The target was a TlpA family protein disulfide reductase from Epilithonimonas.

Target sequence: MALLLAYQSYFTQTLDKRDPLLSKLSGKKFSIENLKDENSKNFSFENLNGKPVMVNIWFTKCQPCIQELPYLNKLKEKWNSQITFIAITFDNEEDIRKFLINHKFNYLHLNTNYENLERFGIYKYPLNFILDKNGNIKKIYGGIDEDSSANVEKDFEKLL

Starting minibinder sequence: NIIKELKEKAKGAPYQLPPQEAEKILKRLLEKGYITEEEKEKIGKPGLPMNEEVVEFIEELLA

Co-folded model of the target and the binder:
Amino acid sequence: MALLLAYQSYFTQTLDKRDPLLSKLSGKKFSIENLKDENSKNFSFENLNGKPVMVNIWFTKCQPCIQELPYLNKLKEKWNSQITFIAITFDNEEDIRKFLINHKFNYLHLNTNYENLERFGIYKYPLNFILDKNGNIKKIYGGIDEDSSANVEKDFEKLL
Amino acid sequence: NIIKELKEKAKGAPYQLPPQEAEKILKRLLEKGYITEEEKEKIGKPGLPMNEEVVEFIEELLA
Repeated sequence: MALLLAYQSYFTQTLDKRDPLLSKLSGKKFSIENLKDENSKNFSFENLNGKPVMVNIWFTKCQPCIQELPYLNKLKEKWNSQITFIAITFDNEEDIRKFLINHKFNYLHLNTNYENLERFGIYKYPLNFILDKNGNIKKIYGGIDEDSSANVEKDFEKLL
Repeated sequence: NIIKELKEKAKGAPYQLPPQEAEKILKRLLEKGYITEEEKEKIGKPGLPMNEEVVEFIEELLA
């Protein structure tokens, strides 16, 4: 049952191993349709320069997404020269812009519609995907806290 | 009061279902008479924060 699955995955450090719905994504190329940047221009992961990528999946009314922002910002501040940091939401450009007035979140902001995220298998928030230089999914985290942030840094070191 | 219990149990929730997913659960609570339509809309608008206590509470209600 969907509620039980959500409960079980809450207790794991990585969701790609312990969440039956998200484990299906492990090893696949990260591929979300119809991504647009802040100017409503199409974005493609093919335009990236072969760095590992951290992709945060969020929405503006998501309280646990807001709670993780200090850790997300610290990761970018430390690793910005070596890792590409992307945030994807189903909220529109105006909602993102209003959110950023009140919150520091210095990731590359993209949006798409809810259906494209759902079709890829995303159903709970936040999620943090760790991609290798080829865009393949290596790890999937839920919310980032002090402990998982340290594990993310280890993942970055392995993927560089 | 179910709304009050949900809010209390949801403190510190590590993730949140978006409104579209929350709707699926809240419709079932409405159908069983635990909440009103007005309450469903109010709870569901931001989505539904989820943790161990919320899951257990909802599963007991829907059992």

All structures here were predicted, and every statement about binding rests on a computed assessment of their interfaces, not on measurement.

Round 1 introduced E59K into the starting binder, and the variant was expected to be a stronger binder. In helix 4, the glutamate had made no steady contact, whereas the lysine just reached target D16. The pose shifted, and binder K24 gained a salt bridge with target E118. A positive charge may suit the neighborhood of an aspartate, although so marginal a contact left the cause uncertain. This variant became the template, the best design so far and the basis for further mutations.

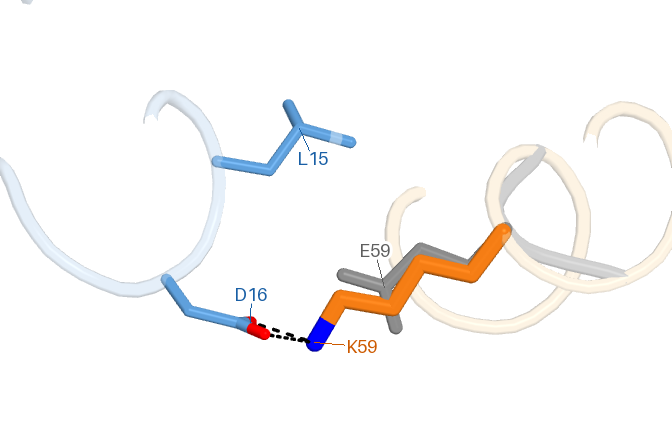
E59K near target L15 and D16, with the old side chain in gray, the new one in orange and target residues in blue. In every panel, a dashed line is a polar contact in that particular model; the text follows the consensus of the predictions, so the two can differ.

In round 2, I25H+P46L gave what was expected to be a much weaker binder. Binder I25, in helix 2, had packed against target F11, and the loop residue P46 against target K61. Neither replacement held a steady contact, and the pose moved. Histidine is a more polar partner for a phenyl ring, and leucine lacks proline's backbone constraint, so either could have contributed. The template was retained.

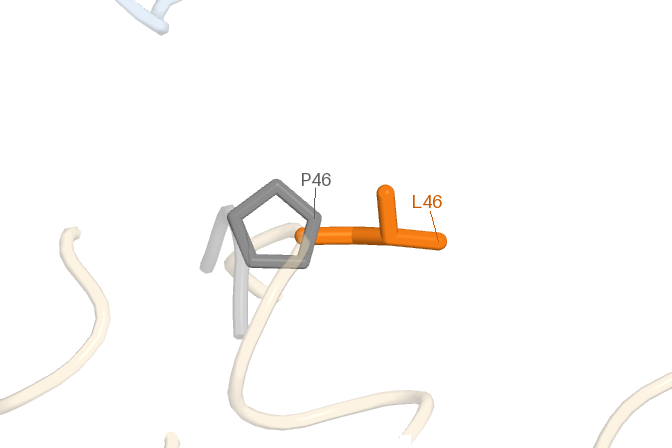
P46L, with no target residue close enough to be drawn.

Round 3 tested A13K, which was also expected to weaken binding greatly. The binder's loop alanine had lightly touched target P64 and Q67. Lysine made no steady contact, although neighboring binder P14 now packed on target P64. A long, charged side chain may have been hard to accommodate so near the target, and the mutation was discarded.

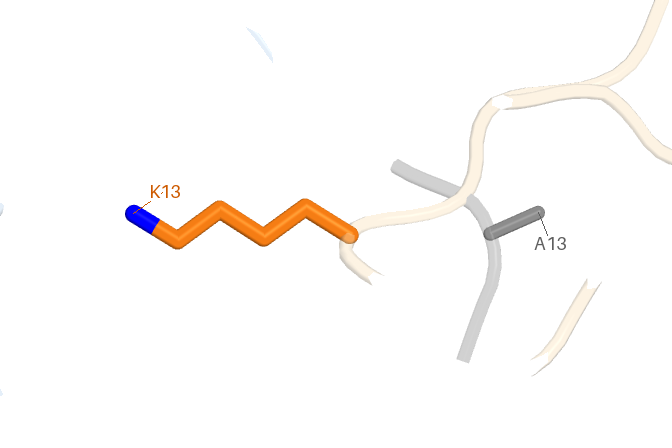
A13K, with no target residue near enough to show.

Round 4 combined Q20P+P46N, and a stronger binder was predicted. Like the residues they replaced, binder P20 packed on target Y114 and N46 on target K61. Binder E21 lost its hydrogen bond to target Y114 and binder K24 its salt bridge with target E118, so the contacts did not explain the gain. Proline may have steadied the start of helix 2, but neither mutation was tested alone. Both joined E59K in the template.

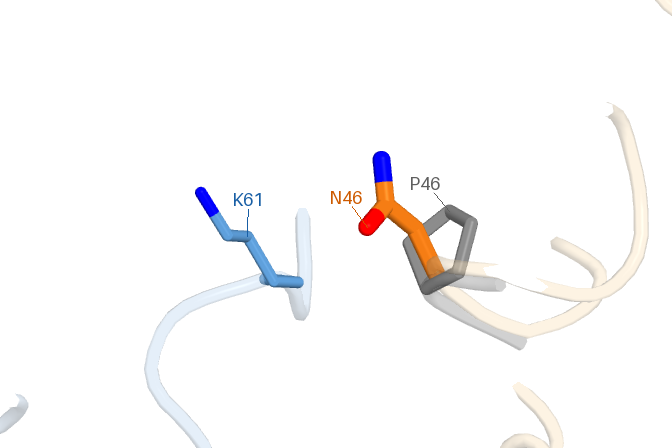
P46N beside target K61.

G44S, in round 5, left the expected binding about the same. Neither glycine nor serine at this position in binder helix 3 made steady contact with the target. The small polar side chain appeared to be tolerated without adding anything, and the template kept G44.

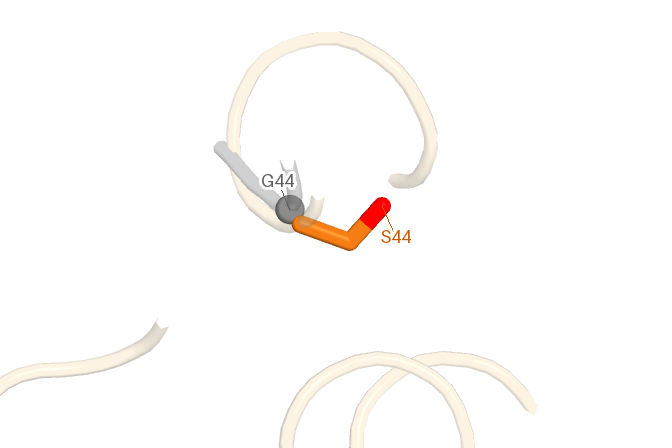
G44S, with no target residue within drawing range.

With P18W, round 6 produced a design expected to be a far weaker binder. The binder's loop proline had nestled against target F59, F90, Y114 and Y125, an aromatic cluster well suited to its compact, nonpolar ring. The tryptophan variant could not be placed reliably on the target. The indole was probably too large for the site, and the loop may also have needed proline's rigidity. P18 was kept.

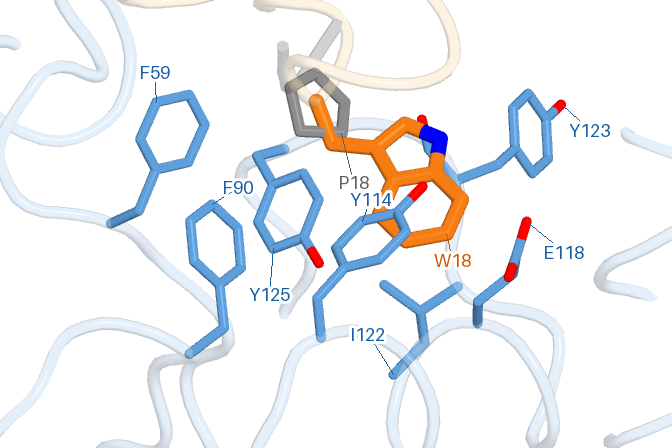
P18W overlaid on the template's pose, among target residues including F59, F90, Y114 and Y125.

Round 7 paired P20L+E52Y, and expected binding fell sharply. Binder L20 still packed on target Y114, while position 52, in binder helix 4, moved from target Y7 to F11. Binder K24 regained its salt bridge with target E118, which was not enough to offset the loss. The missing proline or the bulky new tyrosine may have been responsible, but the contacts did not settle which. Neither mutation was carried forward.

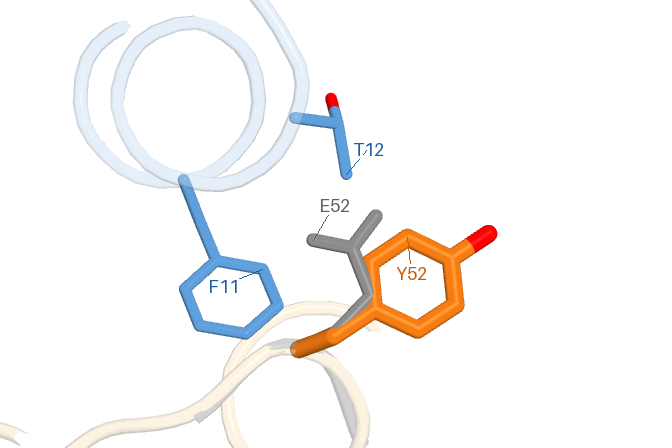
E52Y near target F11 and T12.

The round 8 variant, Q16Y+E52Y, was expected to be a much weaker binder. In the binder's strand, Q16 had packed on target F59, C62 and P64 while its side chain hydrogen-bonded to the backbone of target K61 and Q63. Tyrosine kept the packing, added target Q63 to it and preserved the backbone-to-backbone hydrogen bond with target Y125, but lost the side-chain bonds, a plausible cause of the decline.

Binder Y52 stayed against target Y7, as the glutamate had. The pose shifted, binder P14 left target F11, and binder E21 regained its hydrogen bond to target Y114. A contribution from E52Y could not be excluded, and the pair was rejected.

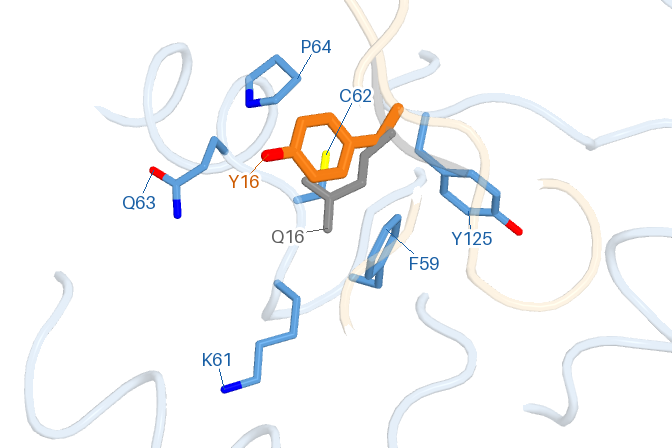
Q16Y with target F59, K61, C62, Q63, P64 and Y125.

In round 9, P14S+E52V made little difference to the expected binding. The binder's loop proline had rested on target Y10 and F11, and serine retained only F11. At binder position 52, valine gave up the packing on target Y7 and merely grazed A6. The lost contacts therefore seemed dispensable, unless the mutations offset each other. The template was unchanged.

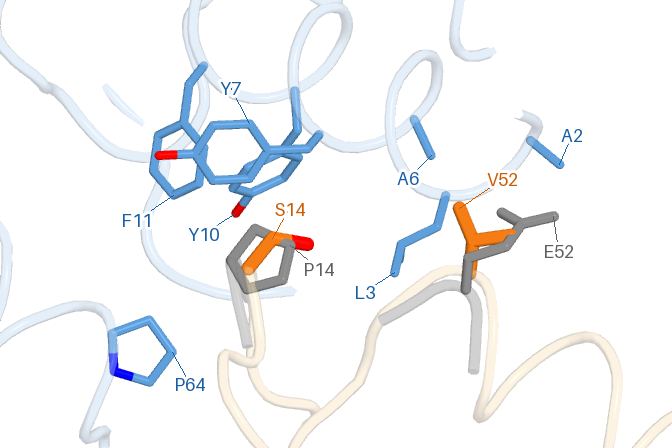
P14S+E52V with nearby target residues including A6, Y7, Y10 and F11.

Round 10 altered the binder's strand with Y15K+L17Q, and a far weaker binder was predicted. Binder Y15 had packed on target Y10 and K124, while L17 had only brushed target F59, Y123 and K124. No dependable pose emerged for the variant. Lysine removed an aromatic ring and may have been repelled by target K124, while glutamine made the strand more polar. Their effects could not be separated, and both were dropped.

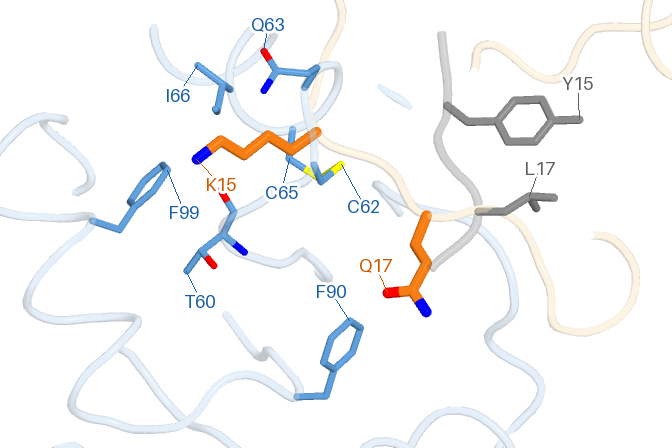
Y15K+L17Q overlaid on the template's pose, with target residues including T60, C62, Q63 and F90.

A13G+Y15D, in round 11, was likewise expected to bind much more weakly. Binder G13 retained only a faint contact with target P64, and D15 packed on target Y7 instead of Y10 and K124. Other packing disappeared too: binder P14 on target F11, binder E21 on target Y123 and binder E52 on target Y7. As in round 10, losing the ring at position 15 was a plausible cause, although glycine may also have loosened the loop. The template stayed as it was.

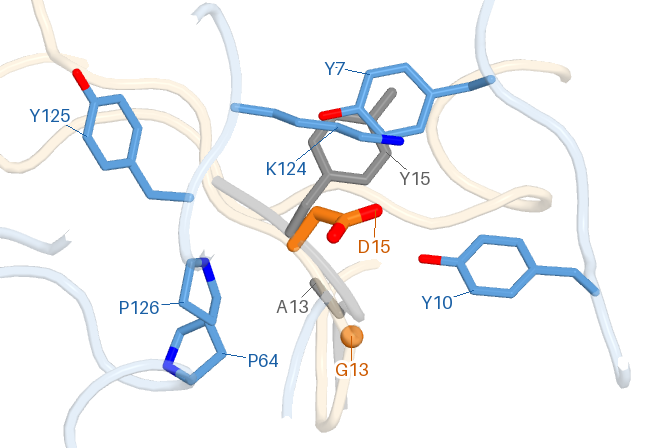
A13G+Y15D with target residues including Y7, Y10, P64 and K124.

Round 12 tested Q16W alone, and the result was expected to be a far weaker binder. Like the earlier tyrosine, tryptophan packed on target F59, C62, Q63 and P64 and kept the backbone bond to target Y125, but formed no hydrogen bonds to the backbone of K61 or Q63. Binder P14 again left target F11, and binder E21 again bonded to target Y114. Aromatic bulk apparently could not substitute for an amide that fitted this stretch of backbone, and Q16 was retained.

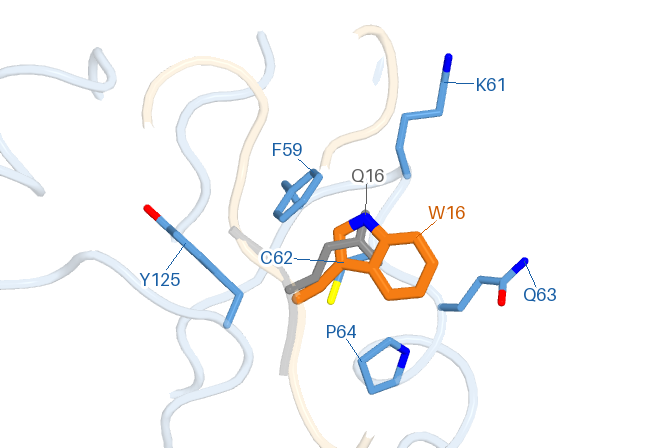
Q16W against target F59, K61, C62, Q63, P64 and Y125.

For L17Y, in round 13, the prediction was a weaker binder. Where the binder's leucine had only skimmed the target, tyrosine packed against target Y123 and K124, and the pose shifted. Binder Y15 gained packing on target G142, binder E21 a hydrogen bond to target Y114, and binder K24 a salt bridge with target E118. These additions did not explain a decline, though the larger ring may have pushed the strand into a less favorable position. The mutation was not adopted.

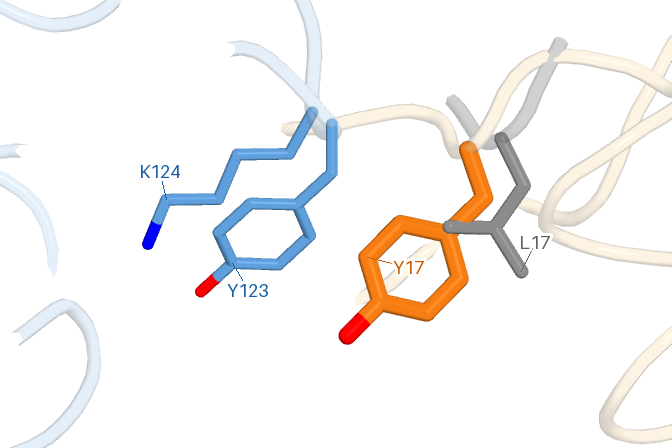
L17Y beside target Y123 and K124.

Round 14 introduced Y34K, which was expected to make a stronger binder. This binder loop position had no steady target contact with either side chain, so the interface offered no direct explanation. An effect on the binder's own fold or overall charge was possible but not established. Y34K was added to the template.

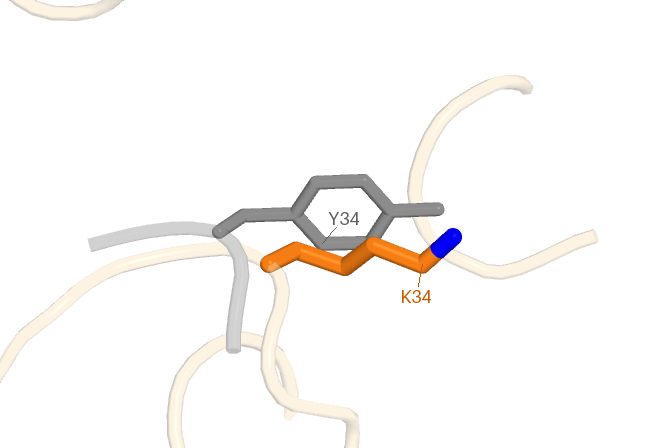
Y34K, with no target residue close enough to appear.

In round 15, E53Y left expected binding essentially unchanged. Neither the glutamate nor the tyrosine, in binder helix 4, engaged the target steadily. An aromatic ring apparently offered nothing without a surface to pack against, and the template kept E53.

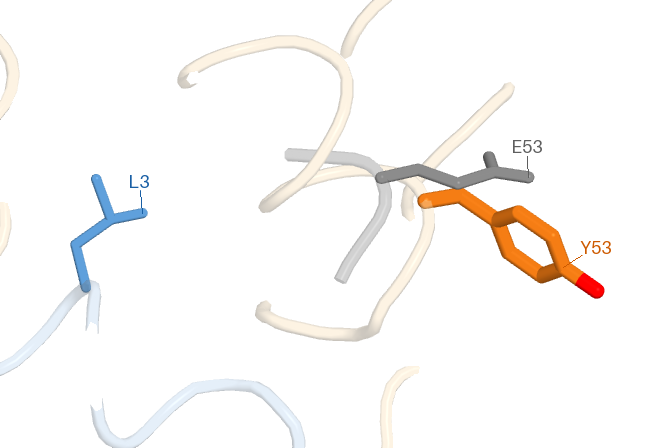
E53Y near target L3.

Q16P followed in round 16 and was expected to yield a much weaker binder. The variant had no trustworthy pose on the target. Proline lacks both the side-chain amide that had bonded to the backbone of target K61 and Q63 and the backbone NH used in strand pairing, so it may also have disrupted the link to target Y125. Together with the aromatic substitutions, this pointed to a specific need for glutamine's shape and hydrogen bonding. Q16 remained in place.

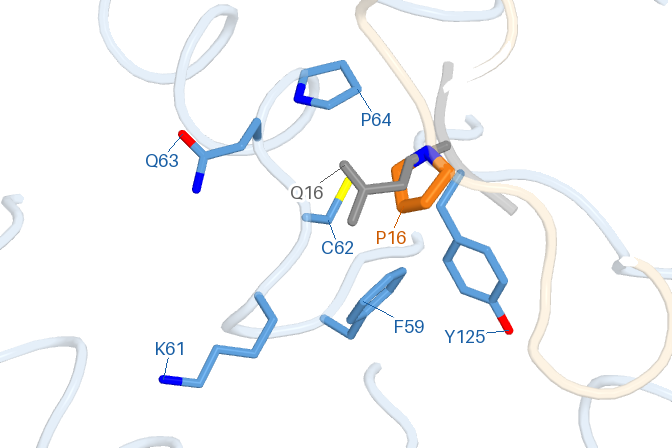
Q16P overlaid on the template's pose, with target F59, K61, C62, Q63, P64 and Y125.

Round 17 tested E21I, and the design was expected to bind about as well as the template. In binder helix 2, the glutamate had packed on target Y123 while lying close to the like charge of target E118. Isoleucine kept the packing and removed that charge, but binder P18 lost contact with target F59. Either the repulsion was minor or its relief was canceled by the lost packing. The mutation was not kept.

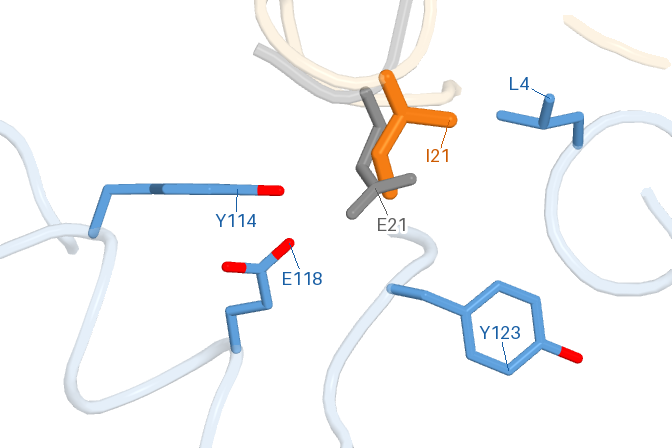
E21I with target L4, Y114, E118 and Y123.

Round 18 returned to A13K on the updated template, and again a far weaker binder was expected. This time the binder's lysine lightly touched target Q63, P64 and Q67, and the pose shifted. As in round 3, it formed no firm interaction, consistent with a position that had little use for a long, charged side chain. Alanine was retained.

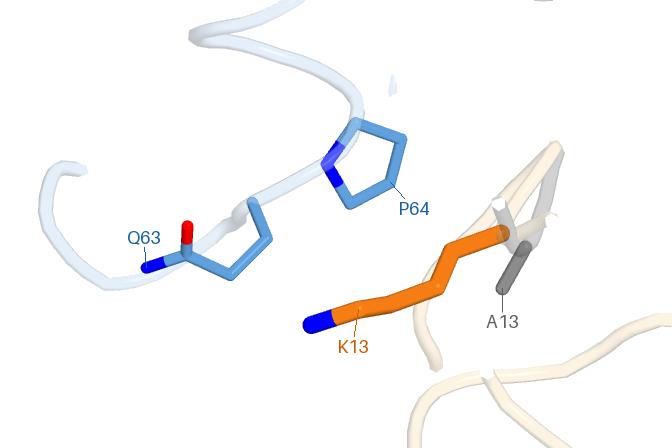
A13K near target Q63 and P64.

In round 19, E53D brought no appreciable change in expected binding. The pose shifted, but the shorter acidic side chain, like glutamate, had no steady contact with the target. Along with E53Y, this suggested that binder position 53 was permissive, and the template was left unchanged.

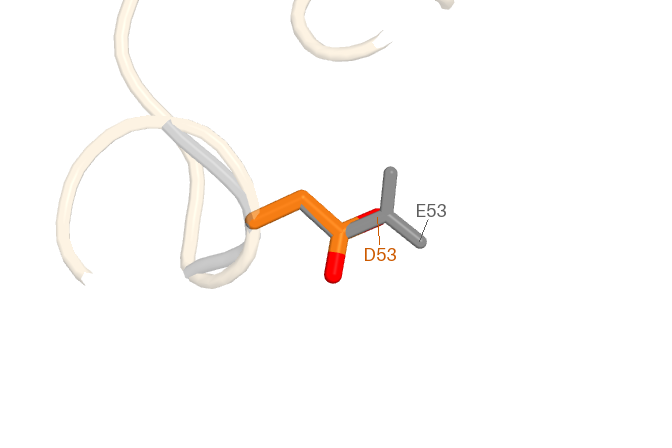
E53D, with no target residue in range to be drawn.

The best design overall was the round 14 template, carrying Q20P+Y34K+P46N+E59K. It was expected to be a much stronger binder than the starting design, and its interface was predicted with confidence.

Final minibinder sequence: NIIKELKEKAKGAPYQLPPPEAEKILKRLLEKGKITEEEKEKIGKNGLPMNEEVVEFIKELLA

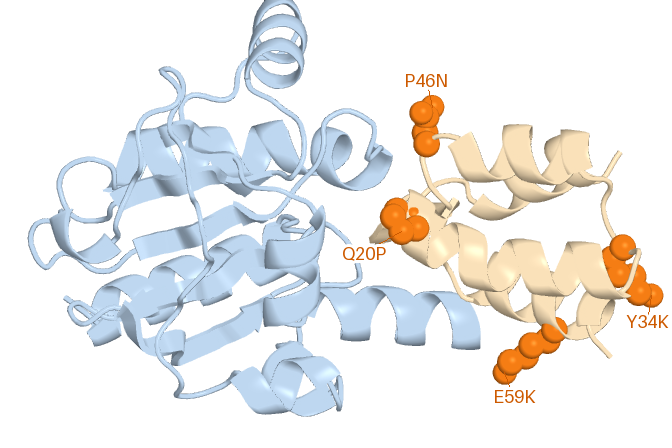
The final complex, with the target in pale blue, the binder in pale orange and side chains that differ from the start as orange spheres.

For this target, the predictions favored an interface built on the binder's short strand and the loops flanking it. Position 16 called for glutamine, packed on target F59, C62 and P64, with its side chain bonded to the backbone of K61 and Q63 and its own backbone paired with Y125. Position 18 favored a compact proline against target F59, F90, Y114 and Y125. Small alanine suited position 13, and leucine was preferred to tyrosine at 17. Tyrosine at 15, against target Y10 and K124, also appeared important, although it was only replaced alongside other mutations.

Around this core, the predictions favored binder P20 on target Y114 together with N46 on target K61, as well as lysines at 34 and 59, which had little or no target contact. Binder positions 14, 21, 44 and 53 tolerated the substitutions tried. The changes to avoid were aromatics or proline at 16, tryptophan at 18, lysine at 13 and probably charged residues at 15. Pairs containing E52Y, and the pair I25H+P46L, were also disfavored. Extra contacts, including the salt bridge from binder K24 to target E118, did not reliably signal stronger predicted binding, and preserving the fit of the strand appeared to matter more.